# A two-helix minibinder against MraZ

The target is the bacterial transcriptional regulator MraZ: MNSFRGRYTNKIDSKGRVSVPAKFRAVSIAQGLNGIICFPPLSEGKFIEGCGPAFSEEIDRMLDRLDPFSEERDMLASVLLGESAELMFDADGRVNLPDNLRELAGLTDEVVFVGAGPRFQIWEPGAYAAFAVEAQKRVPGFRELLKSTQASLRPEGGGGR

The starting binder is: SRSDDESEVFSILMSLAIKLAKRMKKSGNKEKARRFIRFMLRKFGQAPENDEDIQELRRILASL

This is the structural model for those sequences.
Amino acid sequence: MNSFRGRYTNKIDSKGRVSVPAKFRAVSIAQGLNGIICFPPLSEGKFIEGCGPAFSEEIDRMLDRLDPFSEERDMLASVLLGESAELMFDADGRVNLPDNLRELAGLTDEVVFVGAGPRFQIWEPGAYAAFAVEAQKRVPGFRELLKSTQASLRPEGGGGR
Amino acid sequence: SRSDDESEVFSILMSLAIKLAKRMKKSGNKEKARRFIRFMLRKFGQAPENDEDIQELRRILASL
Repeated sequence: MNSFRGRYTNKIDSKGRVSVPAKFRAVSIAQGLNGIICFPPLSEGKFIEGCGPAFSEEIDRMLDRLDPFSEERDMLASVLLGESAELMFDADGRVNLPDNLRELAGLTDEVVFVGAGPRFQIWEPGAYAAFAVEAQKRVPGFRELLKSTQASLRPEGGGGR
Repeated sequence: SRSDDESEVFSILMSLAIKLAKRMKKSGNKEKARRFIRFMLRKFGQAPENDEDIQELRRILASL
């Protein structure tokens, strides 16, 4: 099982250094990187997307299936690859979060790492709490959505292609 | 094999595609937006018709 699970709150110092949870480090290291890969959210939101090399390699494989000389492929790659940052662990398991990502997520002195399966997110604690409250208000509608999509979540023959 | 990673990458690609299409529309690059959306729908548009992101791309295309 190589999933990012759980929620962990850690302090971040004024230079942007923060300890990555040991369980998240173990997942990424098992995938072959002594670090994590971070990028801005690709949807609306004020958080940082995080993953290990396995998820990043799946992005690479999907991009490699596109015409390598198409403008469309280049536009996708400029965001997915060009705006990503590979952040190496130091001896204490810390990474240095870049200024632009810290500013985007509104980080000050604490961050919340939130596991989401093949990837994770990094949040400001107040922003995450506010997000969680709004998500709880939508739980009944979300459950109805899950019922309607269960037949289409098959491993093969369903959606996507 | 599990389809969770592929499903998550698909979701990320669609979110990005919608964001880029909206940016091109707002900047007046309608023909570029149309070509981009058609490219994405050709490669990925076999998702179920009720897929929210695919439907959003179709709505943007119709608005160009």

The site on MraZ is largely helical and nonpolar, lined by L42, F55, I59, M62, L66, M75, L76, V79 and L80 and bordered by charged residues, including E58, E71, E72 and R119. The binder's first helix lies along this surface, while its second covers the stretch from M62 to L76.

All structures and binding changes described here are computed, not measured in the laboratory. Each variant is compared with the working design, the best one up to that point.

## L16I and A47V

This pair is predicted to be strongly unfavorable for binding. The binder's L16 originally rests against the target's L42, L76, V79 and L80, whereas its loop residue A47 only grazes the target. The variant has no reliable pose. Isoleucine branches close to the backbone and may fit poorly at position 16, though the two substitutions cannot be separated.

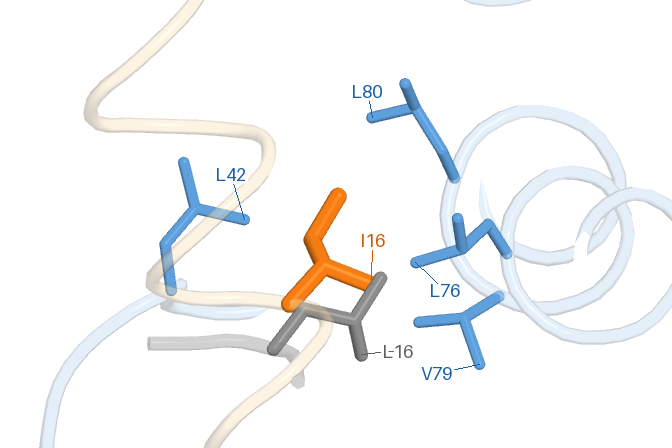
L16I beside the target's L42, L76, V79 and L80, with the old side chain gray, the new one orange and target residues blue. In every panel, a dashed line is a polar contact in that particular model; only those that persist from model to model count as bonds in the text.

## D4M and K19F

With these substitutions, the binder is expected to hold the target more loosely. Position 4 remains at the fringe, near the target's P118. Phenylalanine at 19 leans on the target's L42, S43 and E44, where lysine only brushed P41 and L42. The pose shifts, suggesting that the ring gains its contacts at the expense of the overall fit.

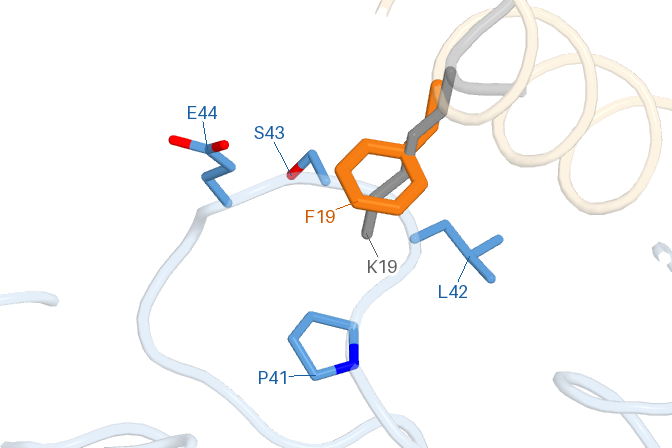
K19F with the target's P41, L42, S43 and E44.

## S3L and P48T

No real effect on affinity is expected. Both original residues just skim the target's C-terminal tail, and neither replacement makes a lasting contact. The starting binder remains the working design.

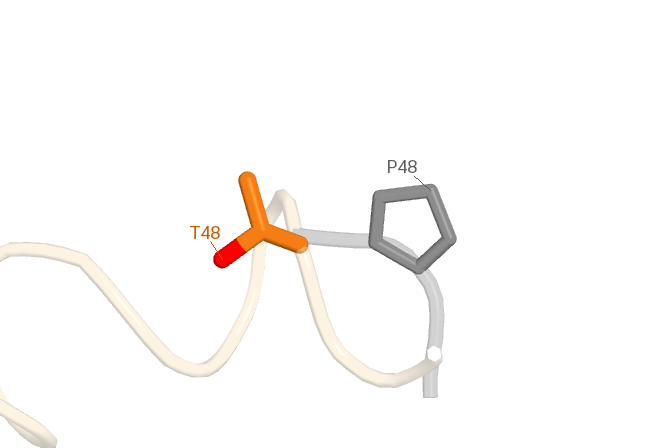
P48T, with the old binder laid onto the new pose and no target residue close enough to draw.

## L16A and K32R

For binding, this pair is predicted to be beneficial, and it enters the working design. Of leucine's four target partners, alanine keeps only L80, while arginine preserves the salt bridge to the target's E71. The binder's S15 and K19 now meet the target's L42, and its L20 reaches L76, although its K43 leaves L66. A smaller residue at 16 plausibly lets the helix settle closer.

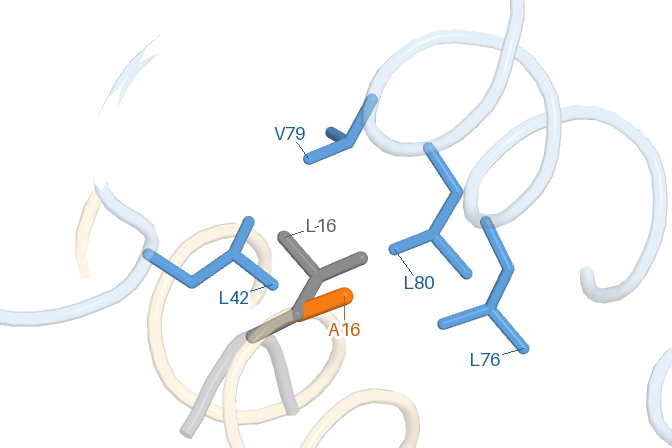
L16A with the target's L42, L76, V79 and L80.

## L13Y, S15I and R35H

Predicted binding drops sharply, and no dependable pose emerges. In the working design, L13 lies against the target's M62 and L76, S15 touches its L42, and R35 is marginal. Burying a tyrosine hydroxyl among nonpolar residues could be costly, as could added bulk at 15.

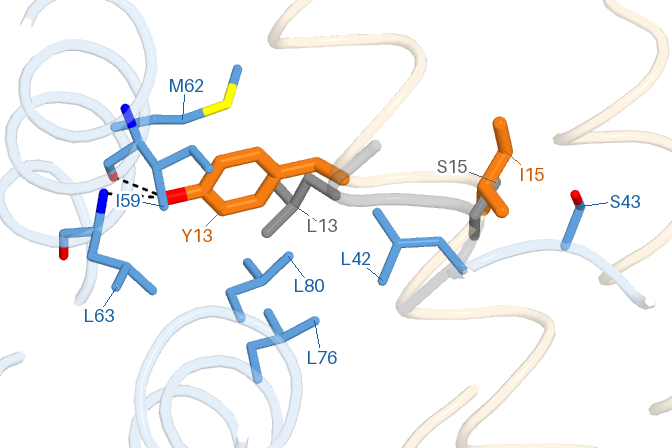
L13Y and S15I with target residues including L42, M62, L76 and L80.

## A16V and M40N

This combination is modelled as highly unfavorable for binding. The variant cannot be placed with confidence, whereas before, A16 met the target's L80 and M40 its L76. Valine shares isoleucine's β-branch, so position 16 may reject that shape, but a polar asparagine facing L76 is also a plausible cause.

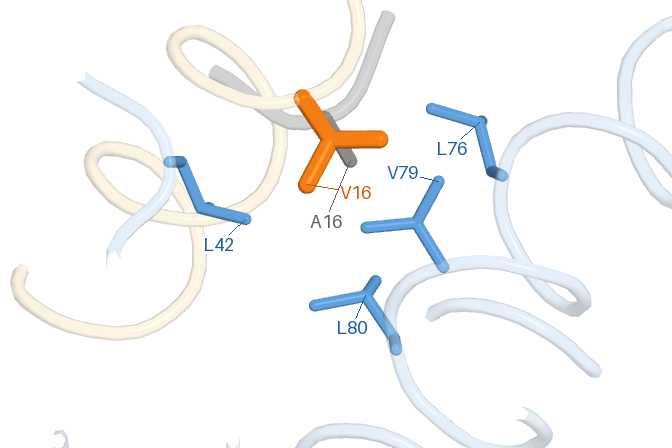
A16V with the target's L42, L76, V79 and L80.

## D5L, L13F and L20I

This variant is predicted to bind more tightly and becomes the working design. Aspartate at 5 had no steady partner, but leucine lies across the target's A54, F55 and E58. Phenylalanine at 13 keeps the target's M62 and L76 and adds I59, L63 and L80. Isoleucine at 20 retains leucine's partners, the target's M75, L76 and V79. Broader nonpolar burial at 5 and 13 is the likely explanation, though neither is tested alone.

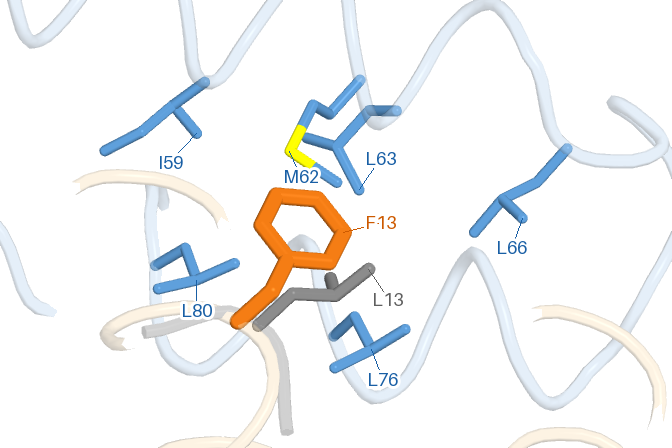
L13F among the target's I59, M62, L63, L66, L76 and L80.

## E6A and I20M

The computed effect on affinity is severely detrimental. Alanine at 6 removes a like-charge approach to the target's E58, which should help, but also gives up most of the contact there. Methionine at 20 keeps the target's M75 and V79 but loses L76. The binder's A16 also parts from the target's L42, and its K19 loses a hydrogen bond to the backbone of P41. Leucine and isoleucine may brace this end of the helix better than flexible methionine.

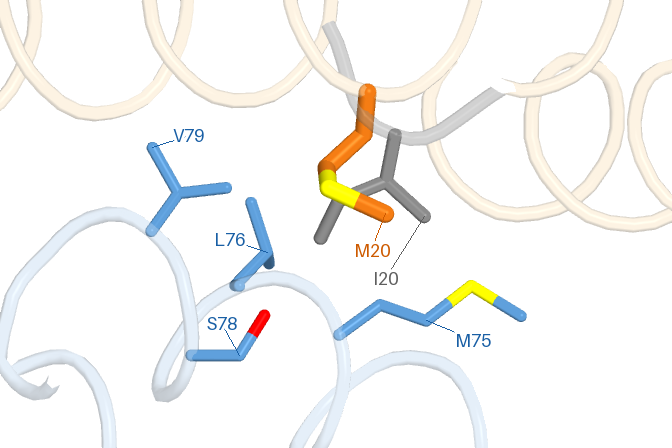
I20M with the target's M75, L76, S78 and V79.

## I12Q and K43N

These substitutions are predicted to benefit binding, and both are carried forward. Like isoleucine, glutamine at 12 touches the target's L42 and F55, but it also reaches L80 and hydrogen bonds to R119. It appears to suit a spot where nonpolar surface meets a charged rim. Position 43 contacts the target's L66 both before and after. Nearby, the binder's A16 trades the target's L42 for V79, and its F13 loses L76.

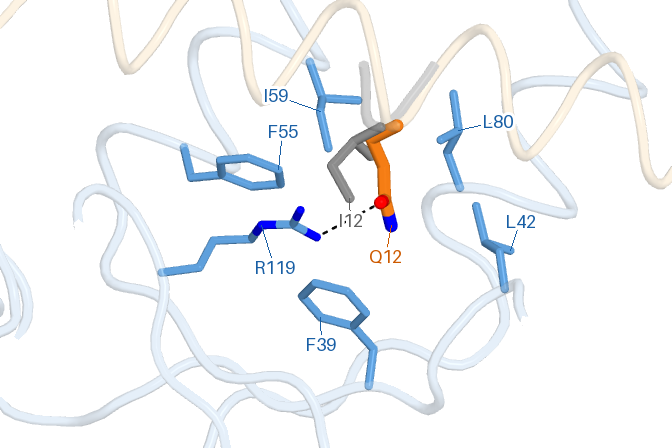
I12Q with the target's F39, L42, F55, I59, L80 and R119.

## S3T, E8S and F36I

Predicted binding stays level. Serine at 8 replaces the salt bridge to the target's R119 with a hydrogen bond and still touches F55 and P118. Isoleucine at 36 covers the same target residues as phenylalanine: E72, M75 and L76. Position 3 remains unengaged.

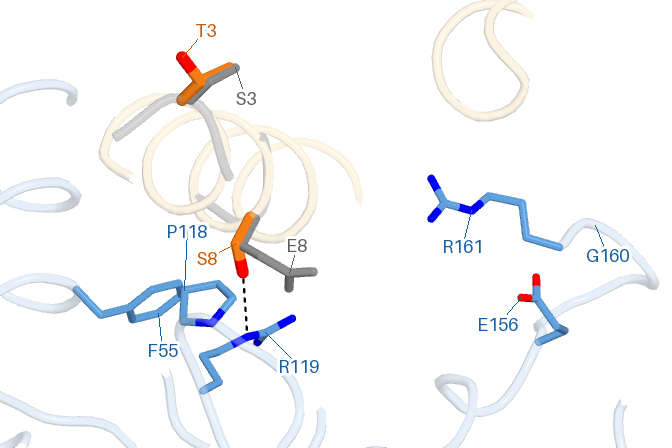
E8S and S3T with target residues including F55, P118 and R119.

## M14L, R23D and F39V

Together these are computed to be neutral for binding. Positions 14 and 23 have little or no contact with the target. Valine at the binder's position 39 keeps the target's E72 but loses L66, while small gains and losses along the first helix may cancel out.

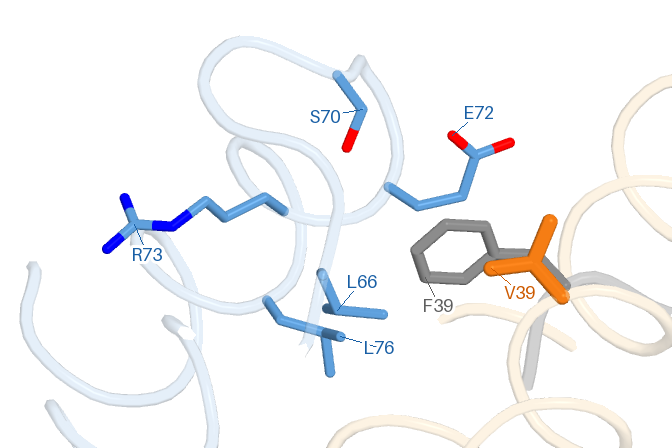
The binder's F39V with the target's L66, S70, E72, R73 and L76.

## R2G, E8D and F13H

This variant is expected to bind far more weakly, and it finds no convincing pose. R2 was peripheral, while E8 paired with the target's R119 and F13 nestled among its I59, M62, L63 and L80. Polar histidine in that pocket is the leading suspect, echoing the tyrosine variant, although the shorter aspartate or the helix-loosening glycine may contribute.

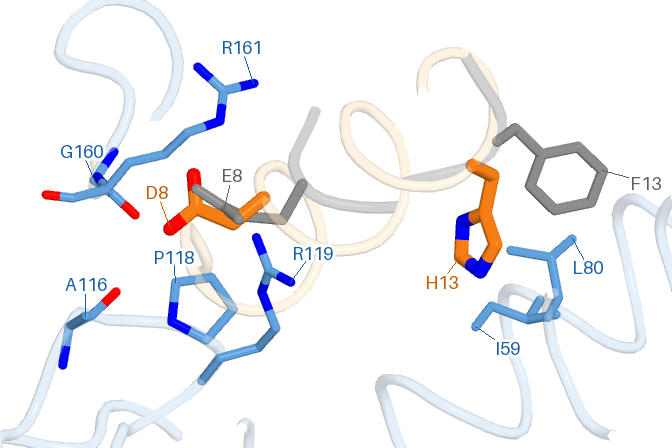
F13H and E8D, with the variant laid onto the earlier design's pose near target residues including I59, L80, P118 and R119.

## E8S and S15A

Affinity is expected to be essentially unchanged. Serine at 8 again hydrogen bonds to the target's R119, this time without touching F55. Alanine at 15 meets the target's L42 just as serine did.

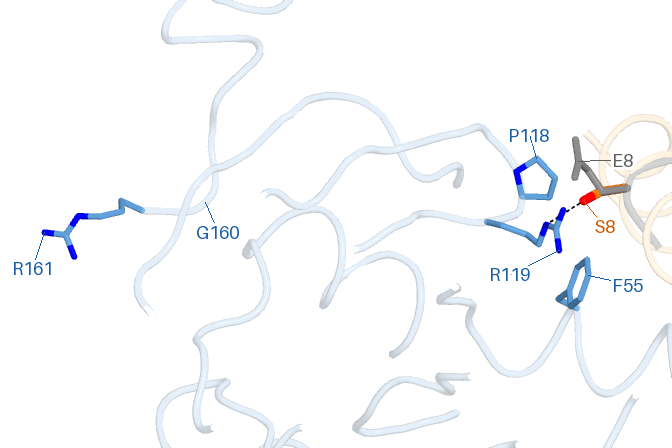
E8S with target residues including F55, P118 and R119.

## E8S and K19I

For binding, this pair is modelled as neutral. Serine at 8 again trades the salt bridge for a hydrogen bond. Isoleucine at 19 makes fuller contact with the target's L42 than lysine does, with no net gain.

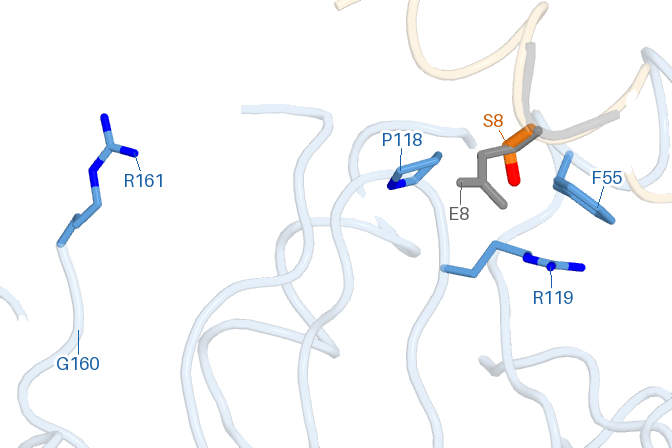
E8S near the target's F55, P118, R119, G160 and R161.

## E8S and F36I

Computed binding holds steady. Both positions keep their target partners, as they did when S3T accompanied them. The binder's F39 gains the target's L76 while its M24 loses M75. Neither the charge at 8 nor the ring at 36 seems essential.

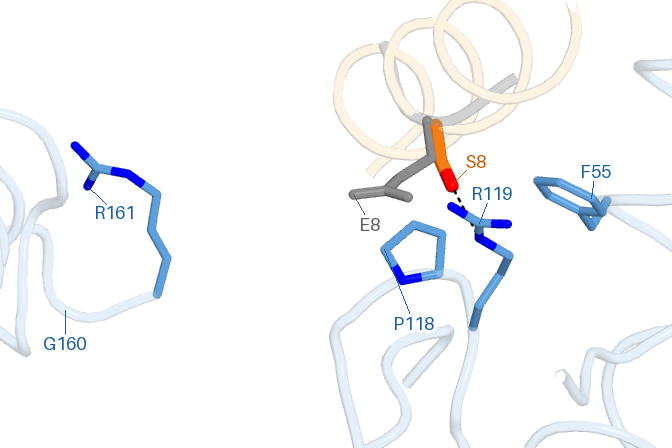
E8S beside the target's F55, P118 and R119.

## S15A and R42K

These substitutions are predicted to be neutral for binding. Alanine at 15 preserves the contact with the target's L42, so the hydroxyl appears dispensable. The binder's position 42 has no persistent partner with either side chain.

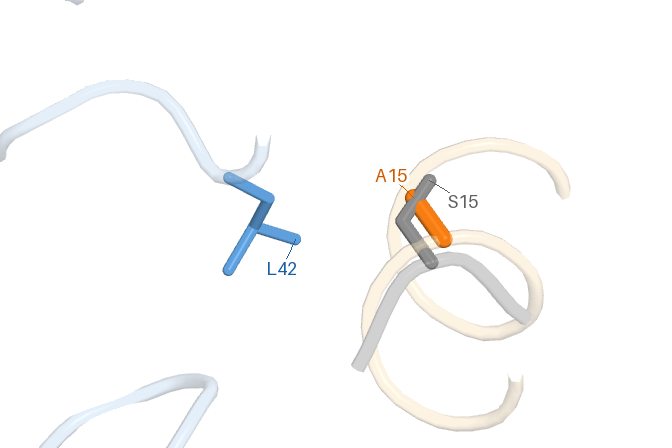
S15A next to the target's L42.

## S3Y and R32K

This variant is expected to bind much like the working design. Position 3 again stays clear of the target, and lysine at 32 forms the same salt bridge to the target's E71 as arginine. This suggests that L16A supplied the earlier gain it shared with K32R, although the surrounding sequence has since changed.

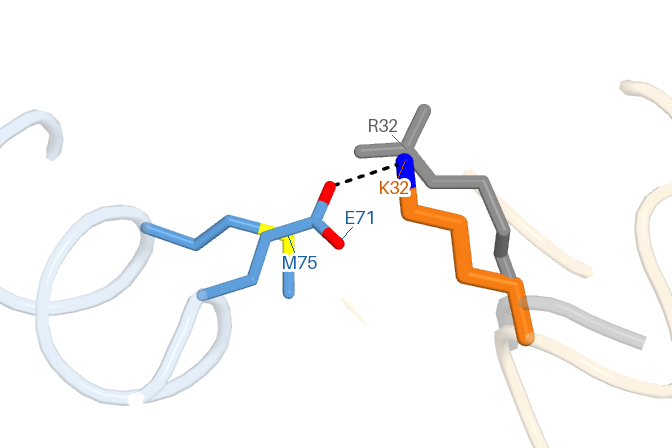
R32K with the target's E71 and M75.

## The resulting design

The best design overall is the one reached with I12Q and K43N: SRSDLESEVFSQFMSAAIKIAKRMKKSGNKERARRFIRFMLRNFGQAPENDEDIQELRRILASL

It carries D5L, I12Q, L13F, L16A, L20I, K32R and K43N. Its interface is modelled with confidence, and it is predicted to bind far better than the starting binder.

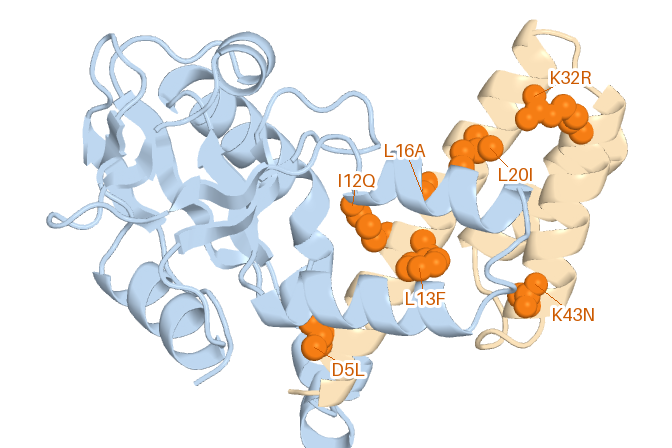
The final complex, with the target pale blue, the binder pale orange and side chains that differ from the start shown as orange spheres.

## What MraZ wants from a binder

The predictions favor a nonpolar stripe along the binder's first helix: L5 and V9 over the target's F55, phenylalanine at 13 among I59, M62, L63 and L80, a small alanine at 16, and isoleucine or leucine at 20 against M75, L76 and V79. Beside this stripe, they favor glutamine at 12 and glutamate or serine at 8, both engaging the target's R119, with serine or alanine at 15.

On the second helix, the models keep nonpolar residues at 36, 40 and 44 over the target's M62, L66, M75 and L76, and accept either lysine or arginine at 32 opposite E71. Binder positions 3, 14, 23 and 42 appear permissive.

The changes to avoid are less certain, because each comes with other substitutions. The predictions weigh against polar rings at 13, β-branched residues at 16, methionine at 20 and phenylalanine at 19, and they give reason for caution with bulk at 15 or a polar residue at 40.